An exposed phenylalanine sits in a helix on our target, an anti-sigma factor antagonist from Ignavibacteriota, or possibly one domain of it. Leucines and an isoleucine join it in a hydrophobic patch, bordered by serines and charged side chains. The binder is an 89-residue helical miniprotein. Every structure and binding effect described here is computed, and none is measured.

Target sequence: MEINEVKKDTYNLLNVNGRLDSTTAPEFEKALLNSIDAAKENLVNFKDLKYISSSGLRVLLVAAKKLSATGKKLTITAMQDHIKEVFDISGFTGLFNILPENPYEQ

Starting binder: SEEERKEIYRNAFEAWLEFTDEELKEFLEENADTVKAALRFFLKNSIEGSESAEKIFKRIEGVESAEELIKELRRLARILLRRIERRRQ

The two are predicted to dock like this:
Amino acid sequence: MEINEVKKDTYNLLNVNGRLDSTTAPEFEKALLNSIDAAKENLVNFKDLKYISSSGLRVLLVAAKKLSATGKKLTITAMQDHIKEVFDISGFTGLFNILPENPYEQ
Amino acid sequence: SEEERKEIYRNAFEAWLEFTDEELKEFLEENADTVKAALRFFLKNSIEGSESAEKIFKRIEGVESAEELIKELRRLARILLRRIERRRQ
Repeated sequence: MEINEVKKDTYNLLNVNGRLDSTTAPEFEKALLNSIDAAKENLVNFKDLKYISSSGLRVLLVAAKKLSATGKKLTITAMQDHIKEVFDISGFTGLFNILPENPYEQ
Repeated sequence: SEEERKEIYRNAFEAWLEFTDEELKEFLEENADTVKAALRFFLKNSIEGSESAEKIFKRIEGVESAEELIKELRRLARILLRRIERRRQ
């Protein structure tokens, strides 16, 4: 798993490559929770994410809860169909702002 | 592939088993209808659907309390995960 972070005045973006599973979820959690800023748009780009487990979903739930206190949602972008289906079947899709493409493409 | 589909289902249902009671309760208090709709769609459109799973889902539809819903969702998740494992080729 590789994570590339982009921080700007109006948004923070994490680009995540590879597999998000029980062995990589702790690194993702640290990166995501450290990057979240309630004053900004917060995005996770899954364009190159190949796999997500329940451990990865849990990290996203924790992040969504942190942002929900301010009335904001975490934005998840560019999910491949098989990744999106994990969200849809688990019922977690509505917690996030889902975009088919990343508007900042990093 | 069928193995990728099994992994998708496994990861979705394991979330209900692996999240804490508090995490699920907070989620379900605002999202129970979304979860019920996702399950209804899955059971209607999946060959994993069965009489047992459908009966449990009928109970889930009638559940108002988040605490009871957690119990029923976890019960359903265990049944569905066992069925997914049995359908190996």

The binder's first helix runs along the target's Y51, V86, I89 and S90. The following loop and second helix meet the target's R58, L61, K65 and F92. Mutations are always in the binder, and each trial is compared with the parent sequence, meaning the best design so far.

## Trial 1: E14→T

The predicted binding call for E14→T is no real change. The glutamate, in the first helix, only grazes the target's S54, while threonine packs against it. The closer contact brings no evident benefit, and the parent sequence stays.

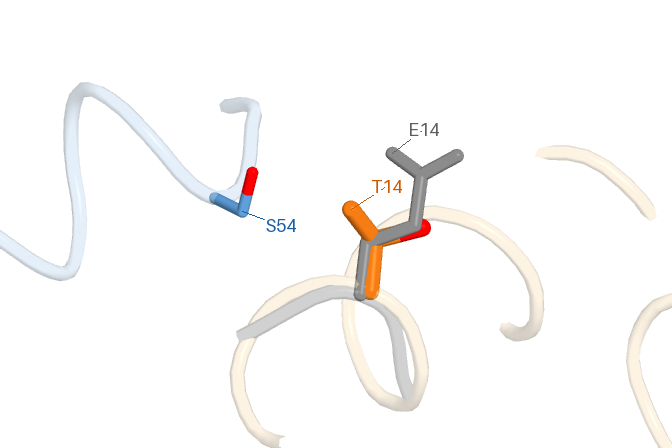
E14→T beside target S54, with the old side chain in gray, the new one in orange and the target's residues in blue. Each close-up shows one of several predicted models, with close polar atoms joined by dashes; the text counts only contacts that most of the models share.

## Trial 2: Y9→A/W16→I/E23→I

The computed consequence of Y9→A/W16→I/E23→I for complex formation is a large loss. In the parent sequence, Y9 rests on target I89, W16 hydrogen-bonds to the backbone of target S90, and E23 forms a salt bridge with target R58. Alanine is much shorter than tyrosine, and isoleucine can make neither polar interaction. The variant has no reliable bound structure, and we cannot apportion the blame.

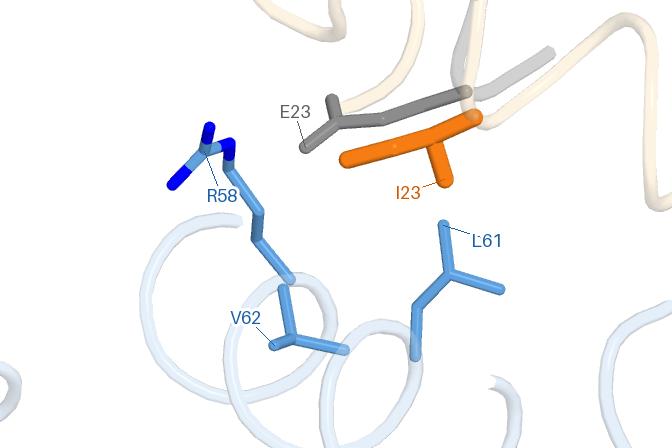
E23→I with target R58, L61 and V62, the variant laid onto the earlier design's pose.

## Trial 3: E14→I

If E14→I is introduced, binding is predicted to weaken. Isoleucine packs on target S54 just as threonine does, so the contacts do not explain the difference. Perhaps this polar edge accepts a charge or a hydroxyl more easily than pure hydrocarbon.

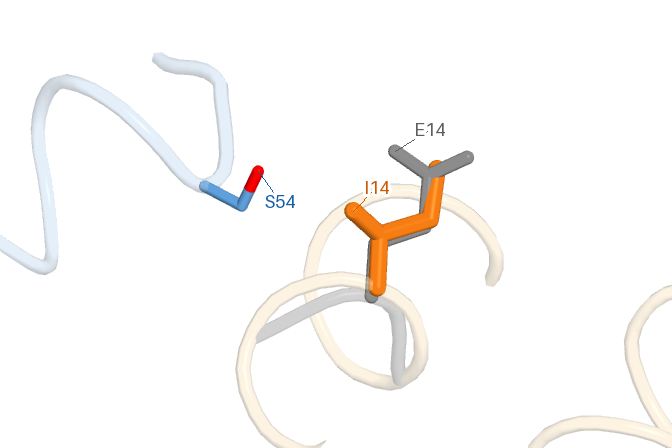
E14→I beside target S54.

## Trial 4: I8→Y/E23→Y/E26→T

For I8→Y/E23→Y/E26→T, modelled affinity falls sharply. The binder's I8 normally fits against target H82, E85 and V86, where a tyrosine may be too large. The other mutations remove the second helix's acidic partners for target R58 and K65. No convincing complex emerges, and crowding, lost charge or both could be responsible.

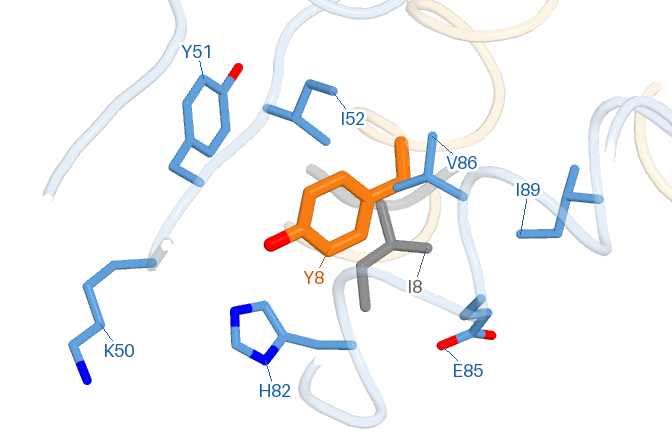
I8→Y among target residues including Y51, H82, E85, V86 and I89.

## Trial 5: A12→R

The A12→R variant is predicted to associate far less readily than the parent sequence. The methyl group of A12, in the first helix, nestles against target V86, I89 and S90. With arginine there, no dependable binding position is found. A long, charged side chain probably cannot fit where the two helices approach so closely.

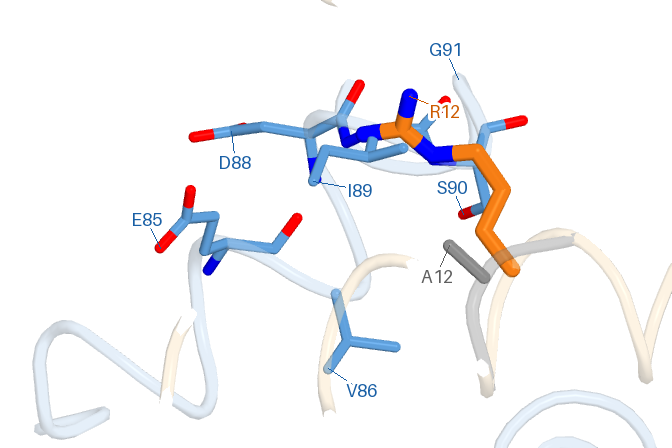
A12→R near target V86, I89 and S90, the variant laid onto the earlier design's pose.

## Trial 6: E7→Y/Y9→W/F19→M

The computed call for E7→Y/Y9→W/F19→M is a large loss of binding. In the parent sequence, E7 hydrogen-bonds to target Y51, Y9 touches target I89, and the loop residue F19 lies against target L57, R58, L61 and F92. The variant enlarges the first two and trades the third's rigid ring for a flexible chain. Its placement on the target is uncertain, and the three effects cannot be separated here.

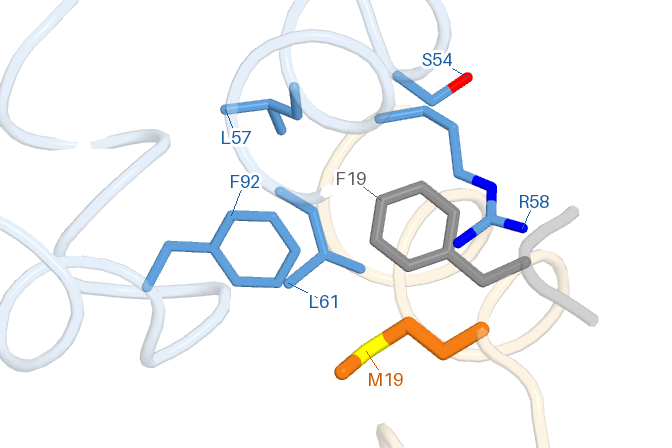
F19→M with target S54, L57, R58, L61 and F92.

## Trial 7: F27→Q

The predicted effect of F27→Q on complex formation is a loss. From the second helix, F27 covers target L61, F92 and L95. Glutamine still reaches F92 and L95 and hydrogen-bonds to the backbone of target S90, but it leaves L61. The binder also loses W16's bond to that backbone and E26's salt bridge. The new hydrogen bond seems a poor exchange for a ring on a hydrophobic patch.

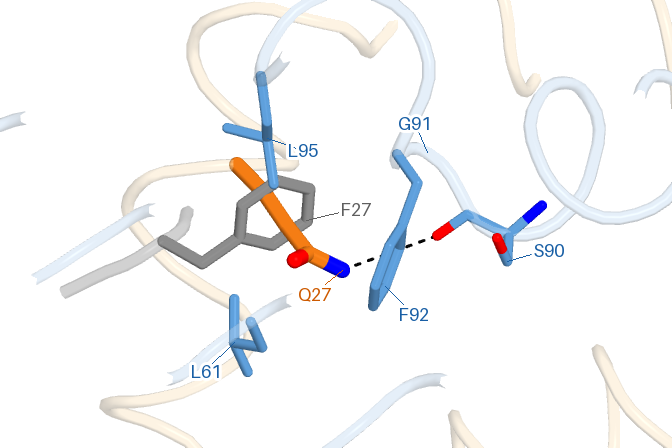
F27→Q with target L61, S90, G91, F92 and L95.

## Trial 8: F19→D

With F19→D in the binder, binding is expected to weaken greatly, and no trustworthy complex is obtained. Aspartate might seem a good partner for target R58, but the ring it replaces also covers target L57, L61 and F92. A short carboxylate probably leaves that surface unfilled and is costly to strip of water.

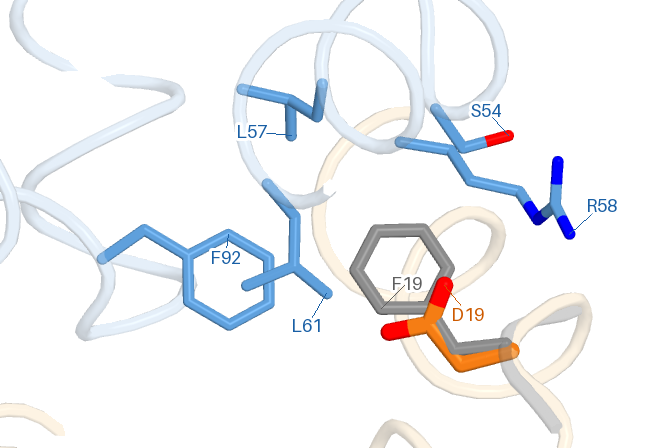
F19→D near target L57, R58, L61 and F92, the variant laid onto the earlier design's pose.

## Trial 9: I8→L/A12→T/W16→N

For I8→L/A12→T/W16→N, predicted affinity drops steeply. These positions line one face of the first helix, opposite the target stretch from H82 to S90. Leucine changes the branching at 8, threonine adds bulk at 12, and asparagine shortens the reach at 16. Together they may spoil the fit, but without a credible bound structure we cannot say how.

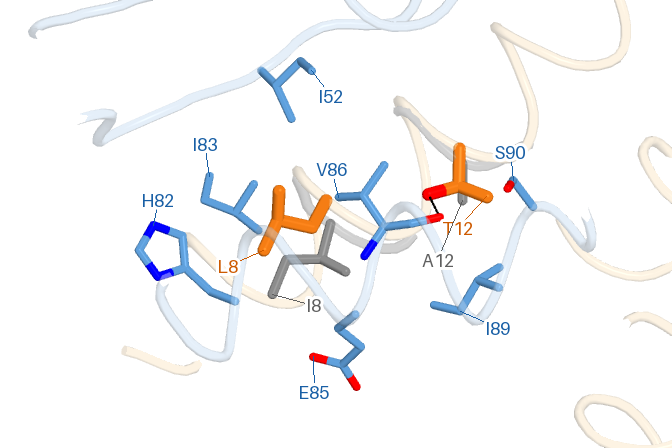
I8→L and A12→T with target residues including H82, V86, I89 and S90.

## Trial 10: E7→Q

The E7→Q variant is modelled to associate about as readily as the parent sequence. Glutamine packs on target Y51 and hydrogen-bonds to it, as glutamate does, so the charge appears dispensable. The mutation is not kept.

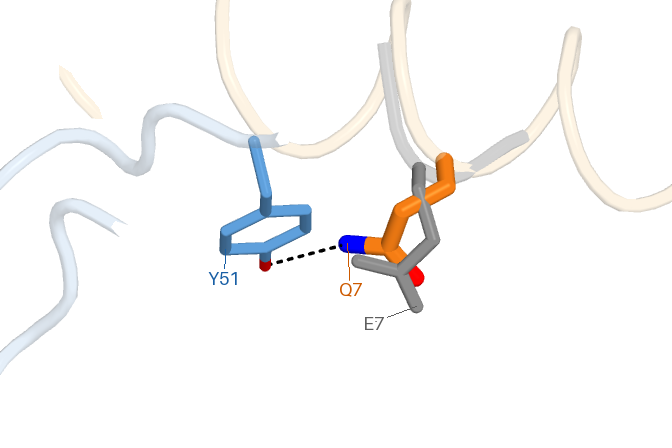
E7→Q beside target Y51.

## Trial 11: N11→D/E14→P/E23→L

The prediction for N11→D/E14→P/E23→L is a large loss of binding. The binder's N11 hydrogen-bonds to target Y51 and the backbone of target I52, and aspartate lacks its donor group. Proline tends to break helices, while leucine cannot pair with the charge of target R58. Any of these could explain why the variant finds no well-defined position.

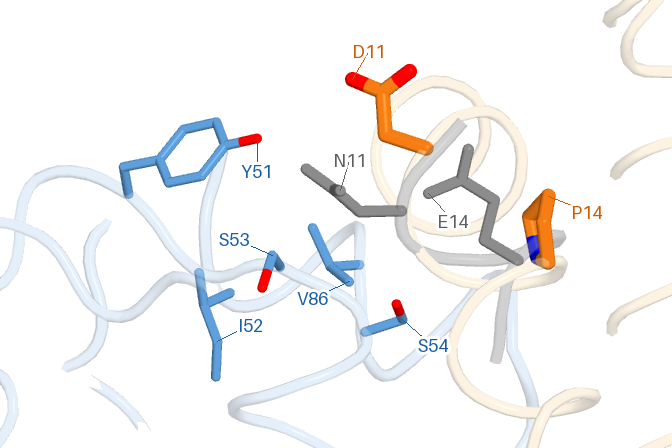
N11→D and E14→P near target Y51, I52, S53 and S54, the variant laid onto the earlier design's pose.

## Trial 12: E26→F

The computed consequence of E26→F for complex formation is a gain. The salt bridge to target K65 gives way to a ring lying on target L61, A64, K65 and S68. Nearby, the binder's A15 comes to touch target S54 and L57. An exposed salt bridge is often worth little, and an uncharged side chain may suit this surface better. This variant becomes the parent sequence.

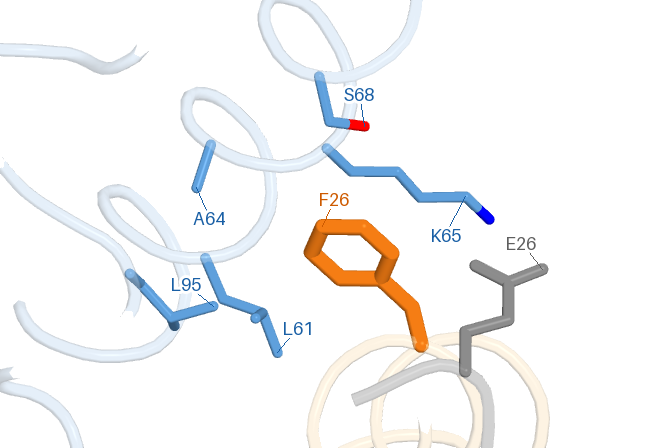
E26→F with target L61, A64, K65, S68 and L95.

## Trial 13: A12→S/F26→M/F27→R

If A12→S/F26→M/F27→R is introduced, binding is predicted to weaken. Serine keeps target I89 but loses S90, and methionine exchanges target A64 and S68 for L95. Arginine, like the earlier glutamine at 27, bonds to the backbone of target S90 and gives up L61. That resemblance makes position 27 a suspect, though the mutations are not tested apart.

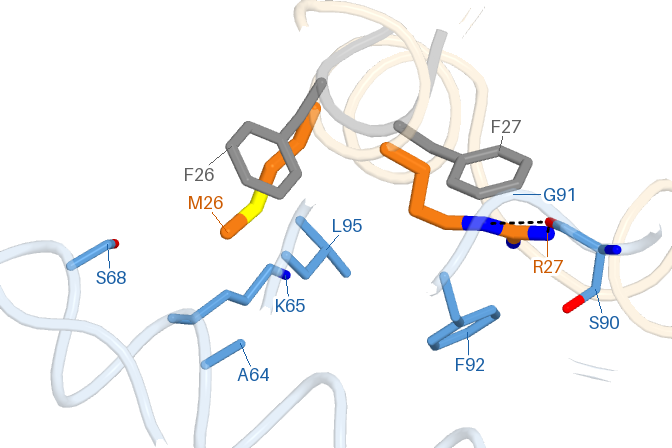
F26→M and F27→R with target residues including K65, S90, F92 and L95, the old binder laid onto the new pose.

## Trial 14: A15→V

For A15→V, modelled affinity rises. Alanine in this first-helix position touches target S54 and L57, whereas valine touches L57 and F92. Its extra methyl groups plausibly fill space beside the target's ring. The gain comes even though E7 and W16 lose their hydrogen bonds to the target. V15 joins F26 in the parent sequence.

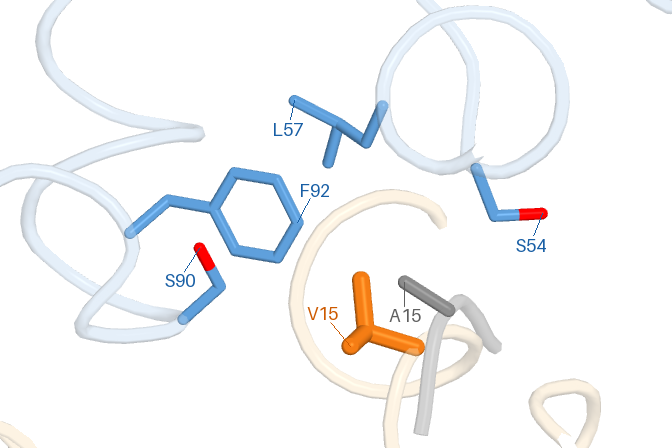
A15→V with target S54, L57, S90 and F92.

## Trial 15: Y9→W/F19→Y/F26→L

The Y9→W/F19→Y/F26→L variant is predicted to associate much less readily than the parent sequence. Tryptophan keeps target I89, while leucine retains only target L61 and K65. Tyrosine hydrogen-bonds to the backbone of target S54 and R58 but leaves L57, and the binder's N11 loses its bond to target I52. The added hydroxyl may displace the loop's ring, although no mutation is isolated.

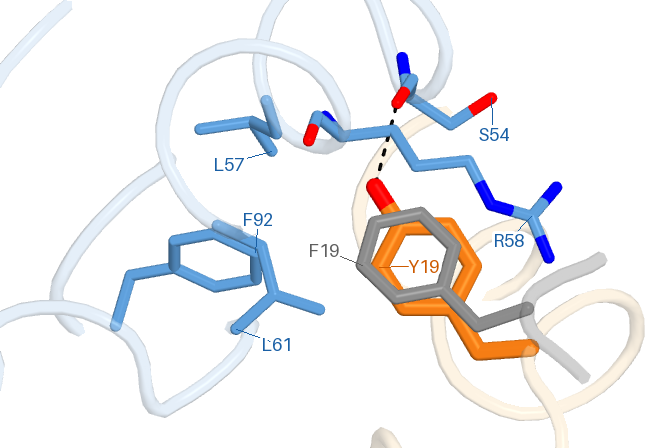
F19→Y with target S54, L57, R58, L61 and F92.

## Trial 16: E4→K/F26→A/E54→K

The computed binding call for E4→K/F26→A/E54→K is a gain. E4 has no steady partner, but K4 packs on target H82. A26 gives up most of the ring's contacts, yet touches target K65 and hydrogen-bonds to it through the backbone. The binder's residue 54, in its fourth helix, makes no lasting contact in either form.

The lysines might complement the target's acidic E85 and D88, but neither forms a salt bridge, and no mutation can take sole credit. We do learn that a favorable design need not have a ring at 26. All three mutations enter the parent sequence.

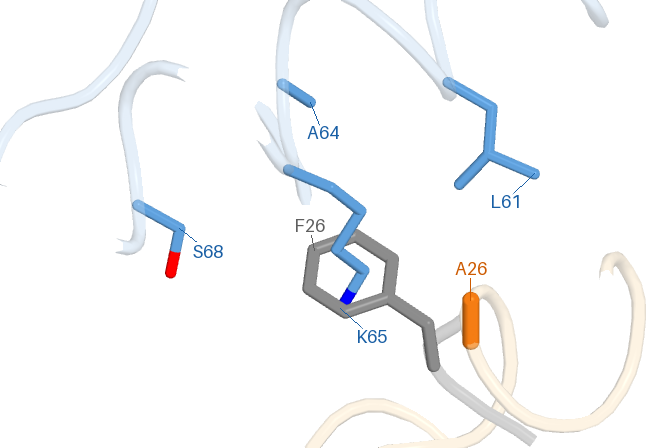
F26→A with target L61, A64, K65 and S68.

## Trial 17: E23→D/A38→G/N45→R

The predicted result of E23→D/A38→G/N45→R for complex formation is a loss. Aspartate keeps the salt bridge to target R58, but its packing shifts from R58 to L61. In the third helix, A38 only brushes the target and glycine does so even less, while position 45 has no steady contact before or after. The binder's E18, A26 and N31 lose hydrogen bonds involving backbone atoms. A shorter acid or a helix loosened by glycine could be the cause.

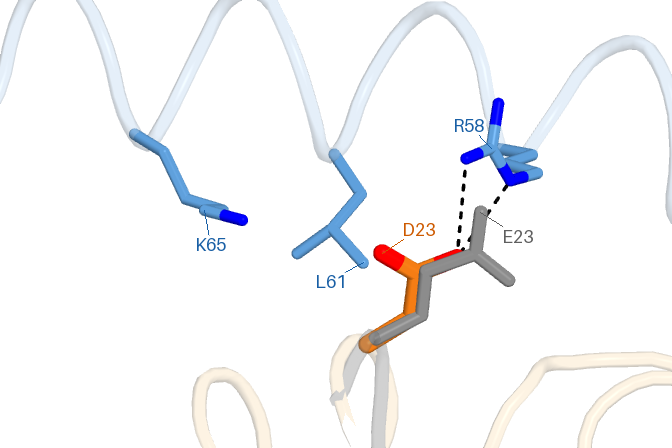
E23→D with target R58, L61 and K65.

## Trial 18: F19→M

With F19→M alone, binding is expected to weaken greatly. Methionine still touches target L61 and F92 but loses S54, L57 and R58, and the binder's N11 again loses its bond to the backbone of target I52. Hydrophobicity is apparently not enough here, and the breadth and rigidity of the ring seem to matter too.

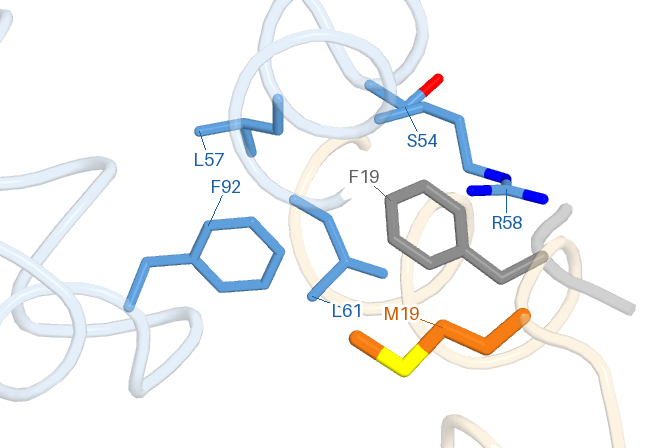
F19→M with target S54, L57, R58, L61 and F92.

## What the target wants

The best design comes from trial 16 and differs from the start by E4→K/A15→V/E26→A/E54→K. It is predicted to bind far better than the starting binder, with a confidently modelled interface.

Final binder: SEEKRKEIYRNAFEVWLEFTDEELKAFLEENADTVKAALRFFLKNSIEGSESAKKIFKRIEGVESAEELIKELRRLARILLRRIERRRQ

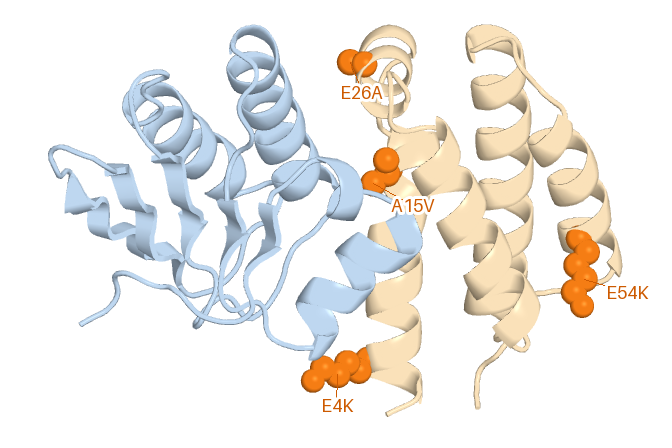
The final complex, with the target in pale blue, the binder in pale orange and the side chains that differ from the start as orange spheres.

The predictions favor nonpolar cover for the target's patch around F92: phenylalanine at binder positions 19 and 27, with valine at 15. They also favor a close fit along target V86 and I89, made by a small A12 alongside I8, Y9 and F13. The evidence for size at 12 comes mainly from arginine, while the individual needs of 8, 9 and 13 remain unresolved.

At the rim, the favored design keeps N11 bonded to target Y51 and I52, E18 to target S54, and E23 to target R58. Position 7 tolerates glutamate or glutamine, and 14 glutamate or threonine. Position 26 does well uncharged, and the lysines at 4 and 54 are supported only together with A26.

The predictions argue against a long, charged side chain at 12, isoleucine at 14, a polar residue at 27, and every replacement tried for F19. In these models, an added hydrogen bond does not make up for lost packing on the hydrophobic patch.